# Design review: a nanobody against a DUF7674 family protein

## The starting interface

The starting design was a nanobody (VHH) modelled against a DUF7674 family protein from Burkholderiales, possibly a single domain of it. All structures were predicted, and every judgement of binding was drawn from them, with nothing measured.

Target sequence: MMENWNGFITNLTQVELLKLARDDAISDWGEDIKITVLFASIGRKIAEEFDEYLPDELVYIFNIIESAMSASDIGLKTLVATGLLEALYSKAASDAILWKRIENQLGEASRKYLIEWGGWSE

Starting nanobody: EVQLVESGGGLVQTGGSLRLSCTASGSMSSFAYMGWYRQVPGTQYELVAGIWSNGITDYEDSVKGRFTISRDNAKNTLYLQMNSLKPEDTGMYYCAGFNLDTIETSWGQGTQVTVSS

In silico complex, binder last:
């Protein structure tokens, strides 16, 4: 159920490493952290810690991301796309092996956005 | 706060066309994403088309190939060209835009589209 960005963060932070990523971002930026920075921090941590997640955790994470990208809430969609997904790509893109593994986890809407934003060809 | 005002709705026969307009009271470039929603009263809002600030577009499967979203920043206007209209396209159509700086969604008042057989 993707009703707003608060619910999205709550669902993602059921995964312990992402709860820690949120807490680290708040520690670094303060309690008044801008939501765009929080979303970007989470995306970056998914890339940085990609090998630390369990397979079931990755499925859960990327299903929630894809649900947001397919949802009718344009605020959530925008925050996920421009914050989380762009940061995920930017962190991972220089490591082609890592990026291929992340790309394989992306749902159709997430992949479409990143391909078109990043300008790469399939 | 940027105000959005829709126009262009009306009654049209099946197979007909309409062009909806959504005019912004301020700079539309402040929206990272804009979209058109539709709703039949008593049902859920459906995002039928959207456009990113870089021009990339998204469409609901049921309208792909028939509807085209576009924006004209010089006129501060978002458009929805609706072709090959069907009775199931009937509903209240709303323009919306999301501002990344303020983390706010702006909504228009809606314009009625009615497609008769």
């Amino acid at each position: 159920m993707m009703e707003n960005w608060n619910g999205f963060i709550t669902n993602l932070t059921q995964v312990e490493l992402l709860k820690l990523a949120r807490d680290d971002a708040i520690s670094d930026w303060g309690e008044d952290i801008k939501i765009t920075v929080l979303f970007a921090s989470i995306g970056r941590k998914i890339a940085e810690e990609f090998d630390e997640y369990l397979p079931d955790e990755l499925v859960y994470i990327f299903n929630i991301i894809e649900s947001a990208m397919s949802a009718s809430d344009i605020g959530l969609k925008t925050l996920v796309a421009t914050g989380l997904l762009e940061a995920l790509y930017s962190k991972a893109a220089s490591d082609a092996i890592l990026w291929k593994r992340i790309e394989n986890q992306l749902g159709e809407a997430s992949r479409k956005y990143l391909i078109e934003w990043g300008g790469w060809s399939e | 706060e940027v105000q959005l005002v829709e126009s262009g709705g009306g009654l049209v026969q099946t197979g007909g066309s309409l062009r909806l307009s959504c005019t912004a009271s301020g700079s539309m470039s402040s929206f990272a994403y804009m979209g058109w929603y539709r709703q039949v009263p008593g049902t859920q809002y459906e995002l039928v088309a959207g456009i990113w600030s870089n021009g990339i577009t998204d469409y609901e499967d049921s309208v792909k190939g028939r509807f085209t979203i576009s924006r004209d920043n010089a006129k501060n206007t978002l458009y929805l060209q609706m072709n090959s209209l069907k009775p199931e396209d009937t509903g209240m159509y709303y323009c919306a835009g999301f501002n990344l700086d303020t983390i706010e969604t702006s909504w228009g008042q809606g314009t009625q589209v009615t497609v008769s057989s």

Residues are numbered sequentially along each chain, without an antibody numbering scheme.

The nanobody sat across two helical stretches of the target, Ile74 to Thr82 and Lys112 to Trp117, and the loop containing Ser72. Its framework residues Tyr37 and Leu47 covered target Ser72 and Ile74, with Tyr37 hydrogen-bonded to the Ser72 backbone. Tyr33 of CDR1 lay against target Ile74 and Lys77. In CDR2, Trp52 spanned both helical stretches, Ile56 met target Glu116, and the Thr57 backbone hydrogen-bonded to target Lys112. CDR3 laid Phe98, Leu100 and Thr105 along the first stretch, while Ile103 reached target Ile35.

Each variant was made from, and compared with, the best design at that point, called the parent. All replacements were in the binder.

## CDR3 and the aromatic contacts

L100M was predicted to weaken binding and was not kept. Leucine had rested on target Thr78 and Thr82, whereas methionine kept Thr78, left Thr82 and reached Thr36 and Leu79. The flexible chain may have been costlier to hold in place, but the contacts alone did not explain the loss.

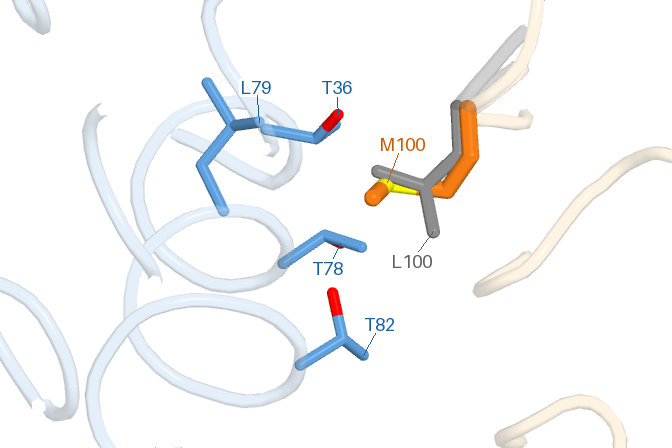
L100M beside target Thr36, Thr78, Leu79 and Thr82, with the old side chain gray, the new one orange and target residues blue. Only one of the repeated predictions is pictured each time, with dashes for its possible hydrogen bonds; the text goes by what most predictions agree on, which may be fewer bonds.

With F98T, the modelled interaction became far weaker. The phenylalanine ring had covered target Ile74, Gly75, Thr78 and Leu79, and with threonine no reliable complex was predicted. A glycine leaves room on a helix surface for a large ring, and threonine was probably too small to fill it.

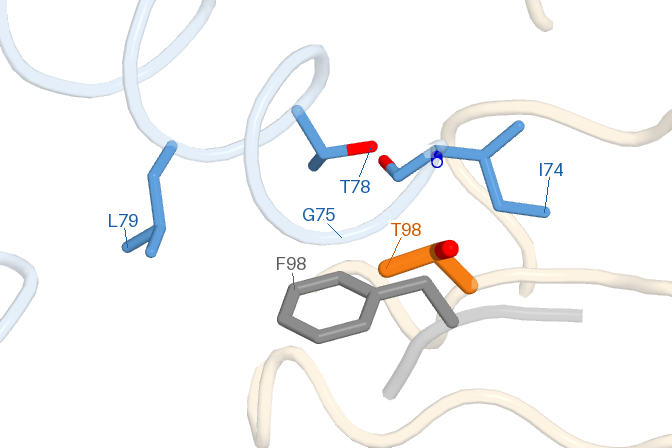
F98T with target Ile74, Gly75, Thr78 and Leu79.

Y33E/W52I/A96L was far inferior by the score, and the nanobody could not be placed with confidence. In the parent, Tyr33 had contacted target Ile74 and Lys77, Trp52 had covered target Lys77, Thr78, Ala81 and Tyr113, and Ala96 had only grazed target Ile74. Lost aromatic surface, new charge or crowding could each have contributed.

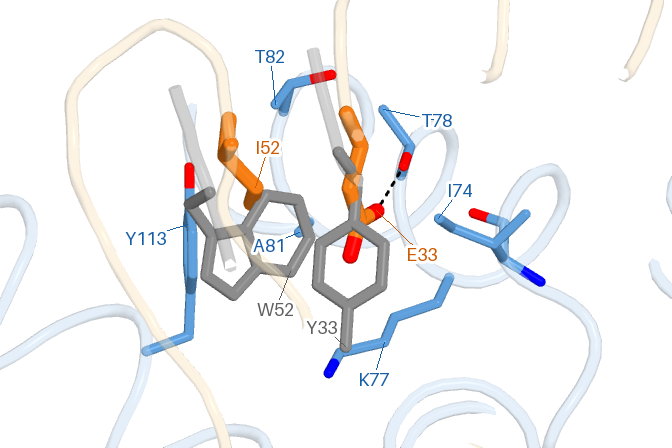
W52I and Y33E among target Ile74, Lys77, Thr78, Ala81, Thr82 and Tyr113.

F98E was predicted to weaken binding greatly. The ring's packing on target Ile74, Gly75, Thr78 and Leu79 again gave way to an uncertain placement. Glutamate is longer than threonine, but burying its charge on this largely nonpolar patch was presumably costly.

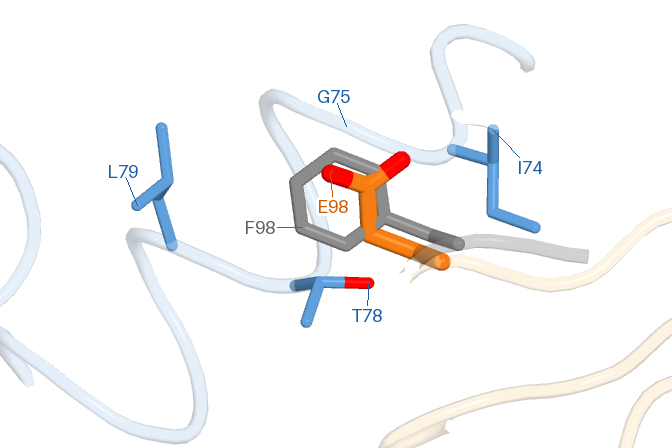
F98E against target Ile74, Gly75, Thr78 and Leu79.

## CDR2 and the target surface around Lys112

D58K made the modelled interaction far weaker, and the starting design remained the parent. Aspartate had made only glancing contact with target Lys77 and Lys112, yet the variant had no dependable binding mode. Charges act beyond touching distance, so repulsion from those lysines was a plausible cause.

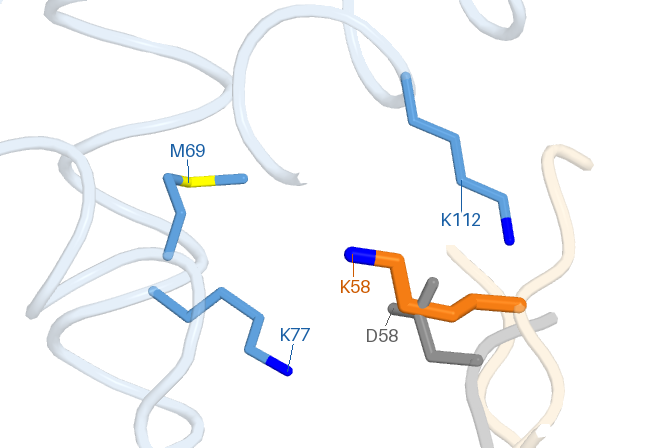
D58K near target Met69, Lys77 and Lys112.

N54I was predicted to strengthen binding, and this variant became the parent. Asparagine had merely brushed target Trp117, while isoleucine settled against Tyr113, Glu116 and Trp117. A nonpolar side chain probably suited those aromatic rings better than an amide did. Elsewhere, binder Trp52, Ile56 and Trp107 gained contacts with target Met69, Lys112 and Met1, respectively.

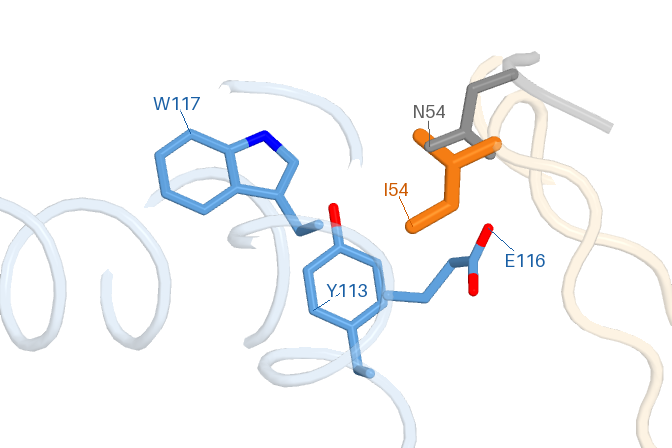
N54I with target Tyr113, Glu116 and Trp117.

D58Y was inferior by the score and was dropped. In the new parent, Asp58 formed a salt bridge with target Lys112. Tyrosine found no lasting partner, and binder Trp52 also lost target Met69. Together with D58K, this suggested that the position benefited from a negative charge.

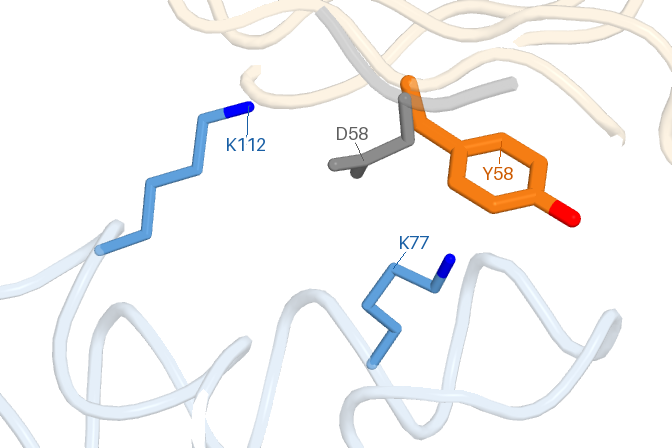
D58Y beside target Lys77 and Lys112.

## The CDRs around target Ile74 to Thr82

Y33M/W52F left the modelled interaction far weaker and was not kept. Binder Tyr33 had lain on target Ile74 and Lys77, and Trp52 on target Met69, Lys77, Thr78, Ala81 and Tyr113. With both side chains smaller, no trustworthy arrangement emerged, and neither replacement could be blamed individually.

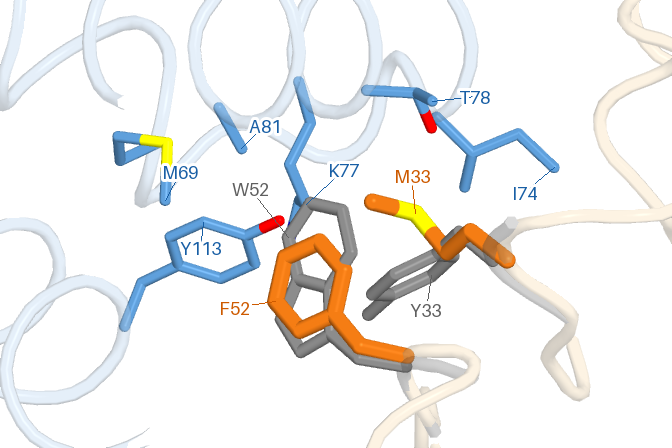
W52F and Y33M, laid onto the parent's pose, with target Met69, Ile74, Lys77, Thr78, Ala81 and Tyr113.

G97F left predicted binding about the same, so the parent stayed. Like glycine, phenylalanine scarcely reached target Ile74, suggesting that its bulk added little to the interface. Binder Asp58 lost its salt bridge to target Lys112, and binder Phe98 and Leu100 lost target Trp5 and Thr82, respectively. Why these losses carried no evident cost was unclear.

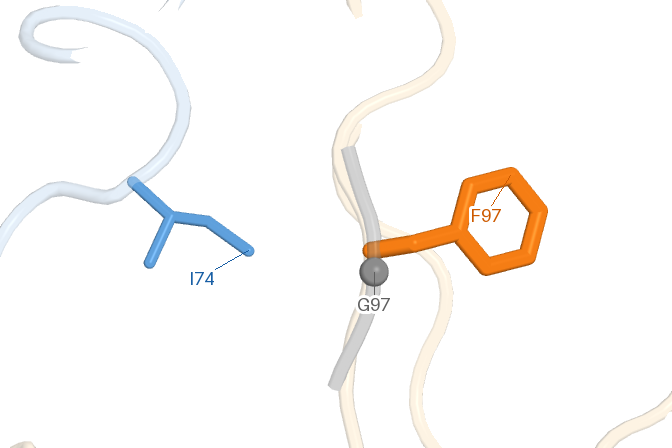
G97F near target Ile74.

A32F/I56V/D58Y was predicted to weaken binding and was set aside. Phe32 made fuller contact with target Thr78 and Thr82 than alanine had. Val56 kept target Lys112 and Glu116 but lost Tyr113, and Tyr58 exchanged the salt bridge for a faint contact with target Ser70. D58Y had already been unfavorable alone, but the effects of the other two could not be separated.

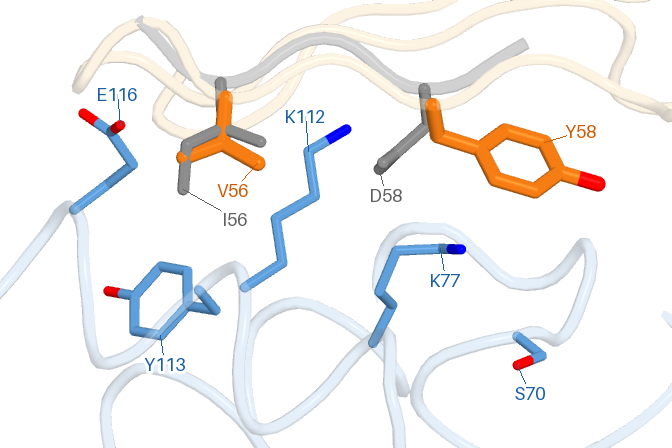
I56V and D58Y with target Ser70, Lys77, Lys112, Tyr113 and Glu116.

W52L/G97E/L100S was far inferior by the score and yielded no reliable complex. It removed the ring spanning both helical stretches, put a charge near target Ile74, and shortened the side chain that had rested on target Thr78 and Thr82. Any of these could have disturbed the packing.

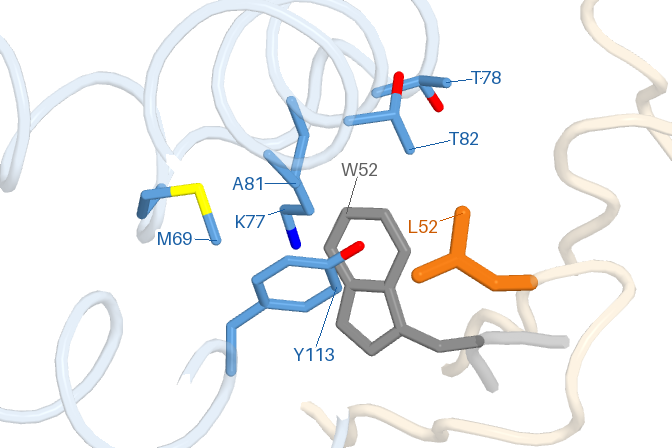
W52L among target Met69, Lys77, Thr78, Ala81, Thr82 and Tyr113.

With S30I/Y33M, the modelled interaction got stronger, and both replacements were carried forward. Position 30 had no persistent target contact before or after, and Met33 met target Ile74 and Lys77 as tyrosine had. Binder Leu47 gained a backbone hydrogen bond to target Ser72 and contact with Lys77, while binder Ile56 reached target Trp117. In exchange, binder Trp52 lost target Thr78, and binder Ile54 lost target Tyr113 and Glu116. The slimmer methionine may have let the framework settle differently, although this variant did not isolate it.

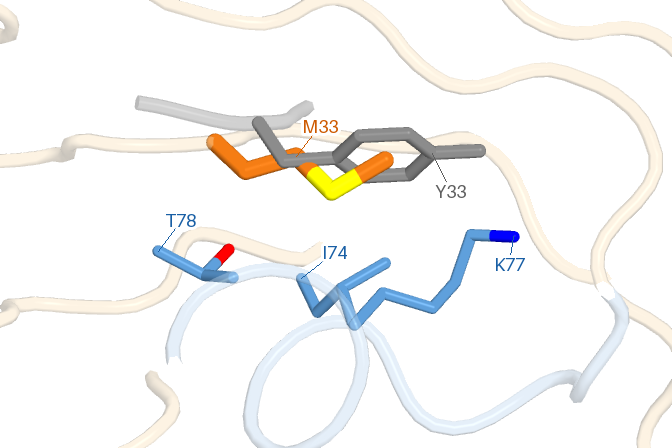
Y33M beside target Ile74, Lys77 and Thr78.

M28I/W52F/L100A was superior by the score and became the parent. Neither residue at position 28 steadily engaged the target. Phe52 kept target Lys77, Ala81 and Tyr113 and traded Met69 for Thr82. Binder Leu100 had by then shifted onto target Thr36 and Leu79, and alanine only skimmed Thr36. Binder Leu47 lost target Lys77.

This design contained Met33 and Phe52, the pair that had fared so poorly earlier. The two designs differed at positions 28, 30 and 100, so the background evidently mattered, though the contacts did not show how.

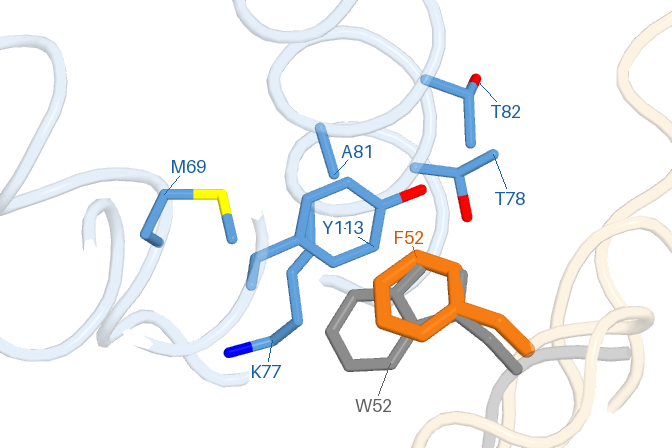
W52F with target Met69, Lys77, Thr78, Ala81, Thr82 and Tyr113.

## CDR1 and CDR2 at target Lys77 and Tyr113

M33Y was predicted to weaken binding, so methionine stayed. The restored tyrosine kept target Ile74 and Lys77 and added Thr78, while binder Ile54 and Thr105 gained target Trp120 and Ile74, respectively. However, the backbone hydrogen bond from binder Leu47 to target Ser72 disappeared. That bond had arrived with Met33 and now left with it, suggesting that the seating of the framework outweighed the extra packing.

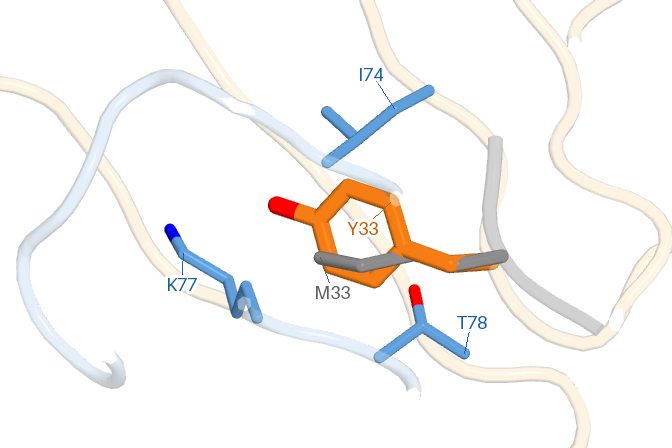
M33Y against target Ile74, Lys77 and Thr78.

I56K made the modelled interaction far weaker and was discarded. Isoleucine had lain against target Tyr113, Glu116 and Trp117, whereas lysine left Trp117 and met Lys112. Binder Thr57 and Leu47 lost their backbone hydrogen bonds to target Lys112 and Ser72. Binder Phe52 also lost target Thr82, although binder Ile54 regained target Tyr113. A positive charge beside target Lys112 may have unsettled the interface despite the nearby glutamate.

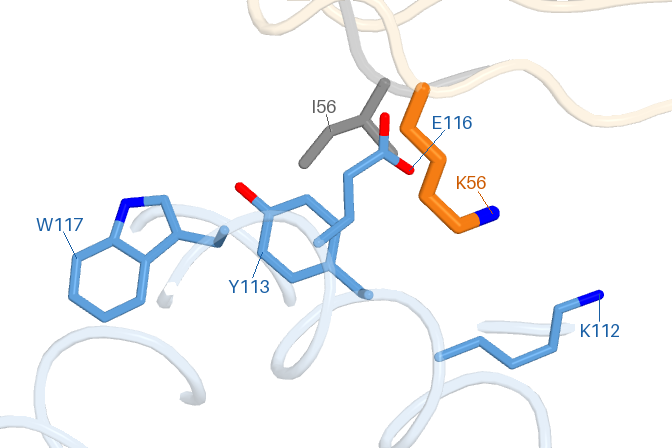
I56K with target Lys112, Tyr113, Glu116 and Trp117.

F52W was inferior by the score, and the parent stood. Tryptophan recovered target Met69 at the expense of Thr82, and binder Leu47 regained target Lys77. This single replacement showed a computed preference for phenylalanine in this background, perhaps because the smaller ring fitted better between the helical stretches.

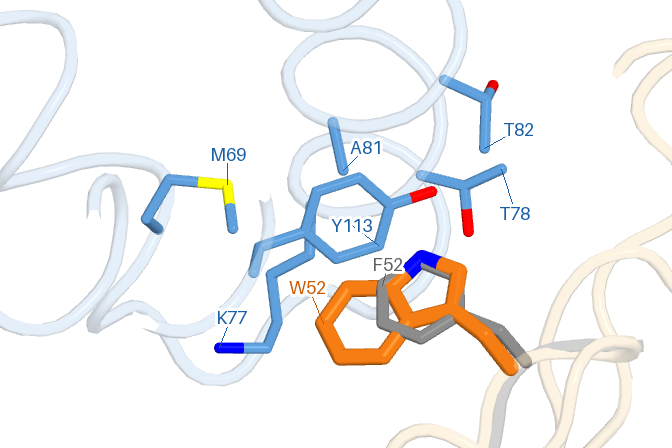
F52W among target Met69, Lys77, Thr78, Ala81, Thr82 and Tyr113.

## The whole interface

The best design was M28I/S30I/Y33M/W52F/N54I/L100A. It was far superior to the start by the score, and its interface was predicted with confidence.

Final nanobody: EVQLVESGGGLVQTGGSLRLSCTASGSISIFAMMGWYRQVPGTQYELVAGIFSIGITDYEDSVKGRFTISRDNAKNTLYLQMNSLKPEDTGMYYCAGFNADTIETSWGQGTQVTVSS

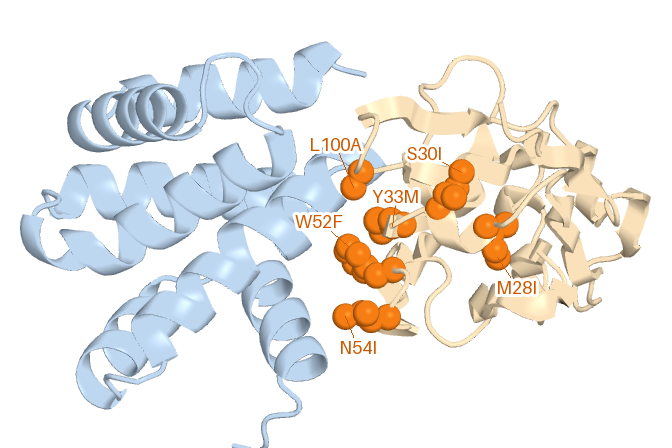
The final complex, with the target pale blue, the binder pale orange and side chains that differ from the start as orange spheres.

The predictions favored nonpolar cover along target Ile74 to Thr82. Binder Phe98 lay over target Gly75 and its neighbors, and neither a small polar nor an acidic replacement was tolerated. In the final background, methionine was preferred to tyrosine at binder position 33, and phenylalanine to tryptophan at 52. Aliphatic residues at 52 appeared only in unfavorable combinations. Binder Tyr37 and Leu47 held target Ser72 through hydrogen bonds, although neither was varied.

Along target Lys112 to Trp117, the predictions favored isoleucines at binder positions 54 and 56, both finishing against target Trp117, with the binder's Thr57 backbone hydrogen bond intact. They also favored aspartate at binder position 58, whose salt bridge ended up with target Lys77. The contributions of binder Ile28, Ile30 and Ala100 were never isolated. The clearest things to avoid were a polar residue in place of binder Phe98, loss of the negative charge at 58, and lysine at 56 or 58, close to the target's own lysines.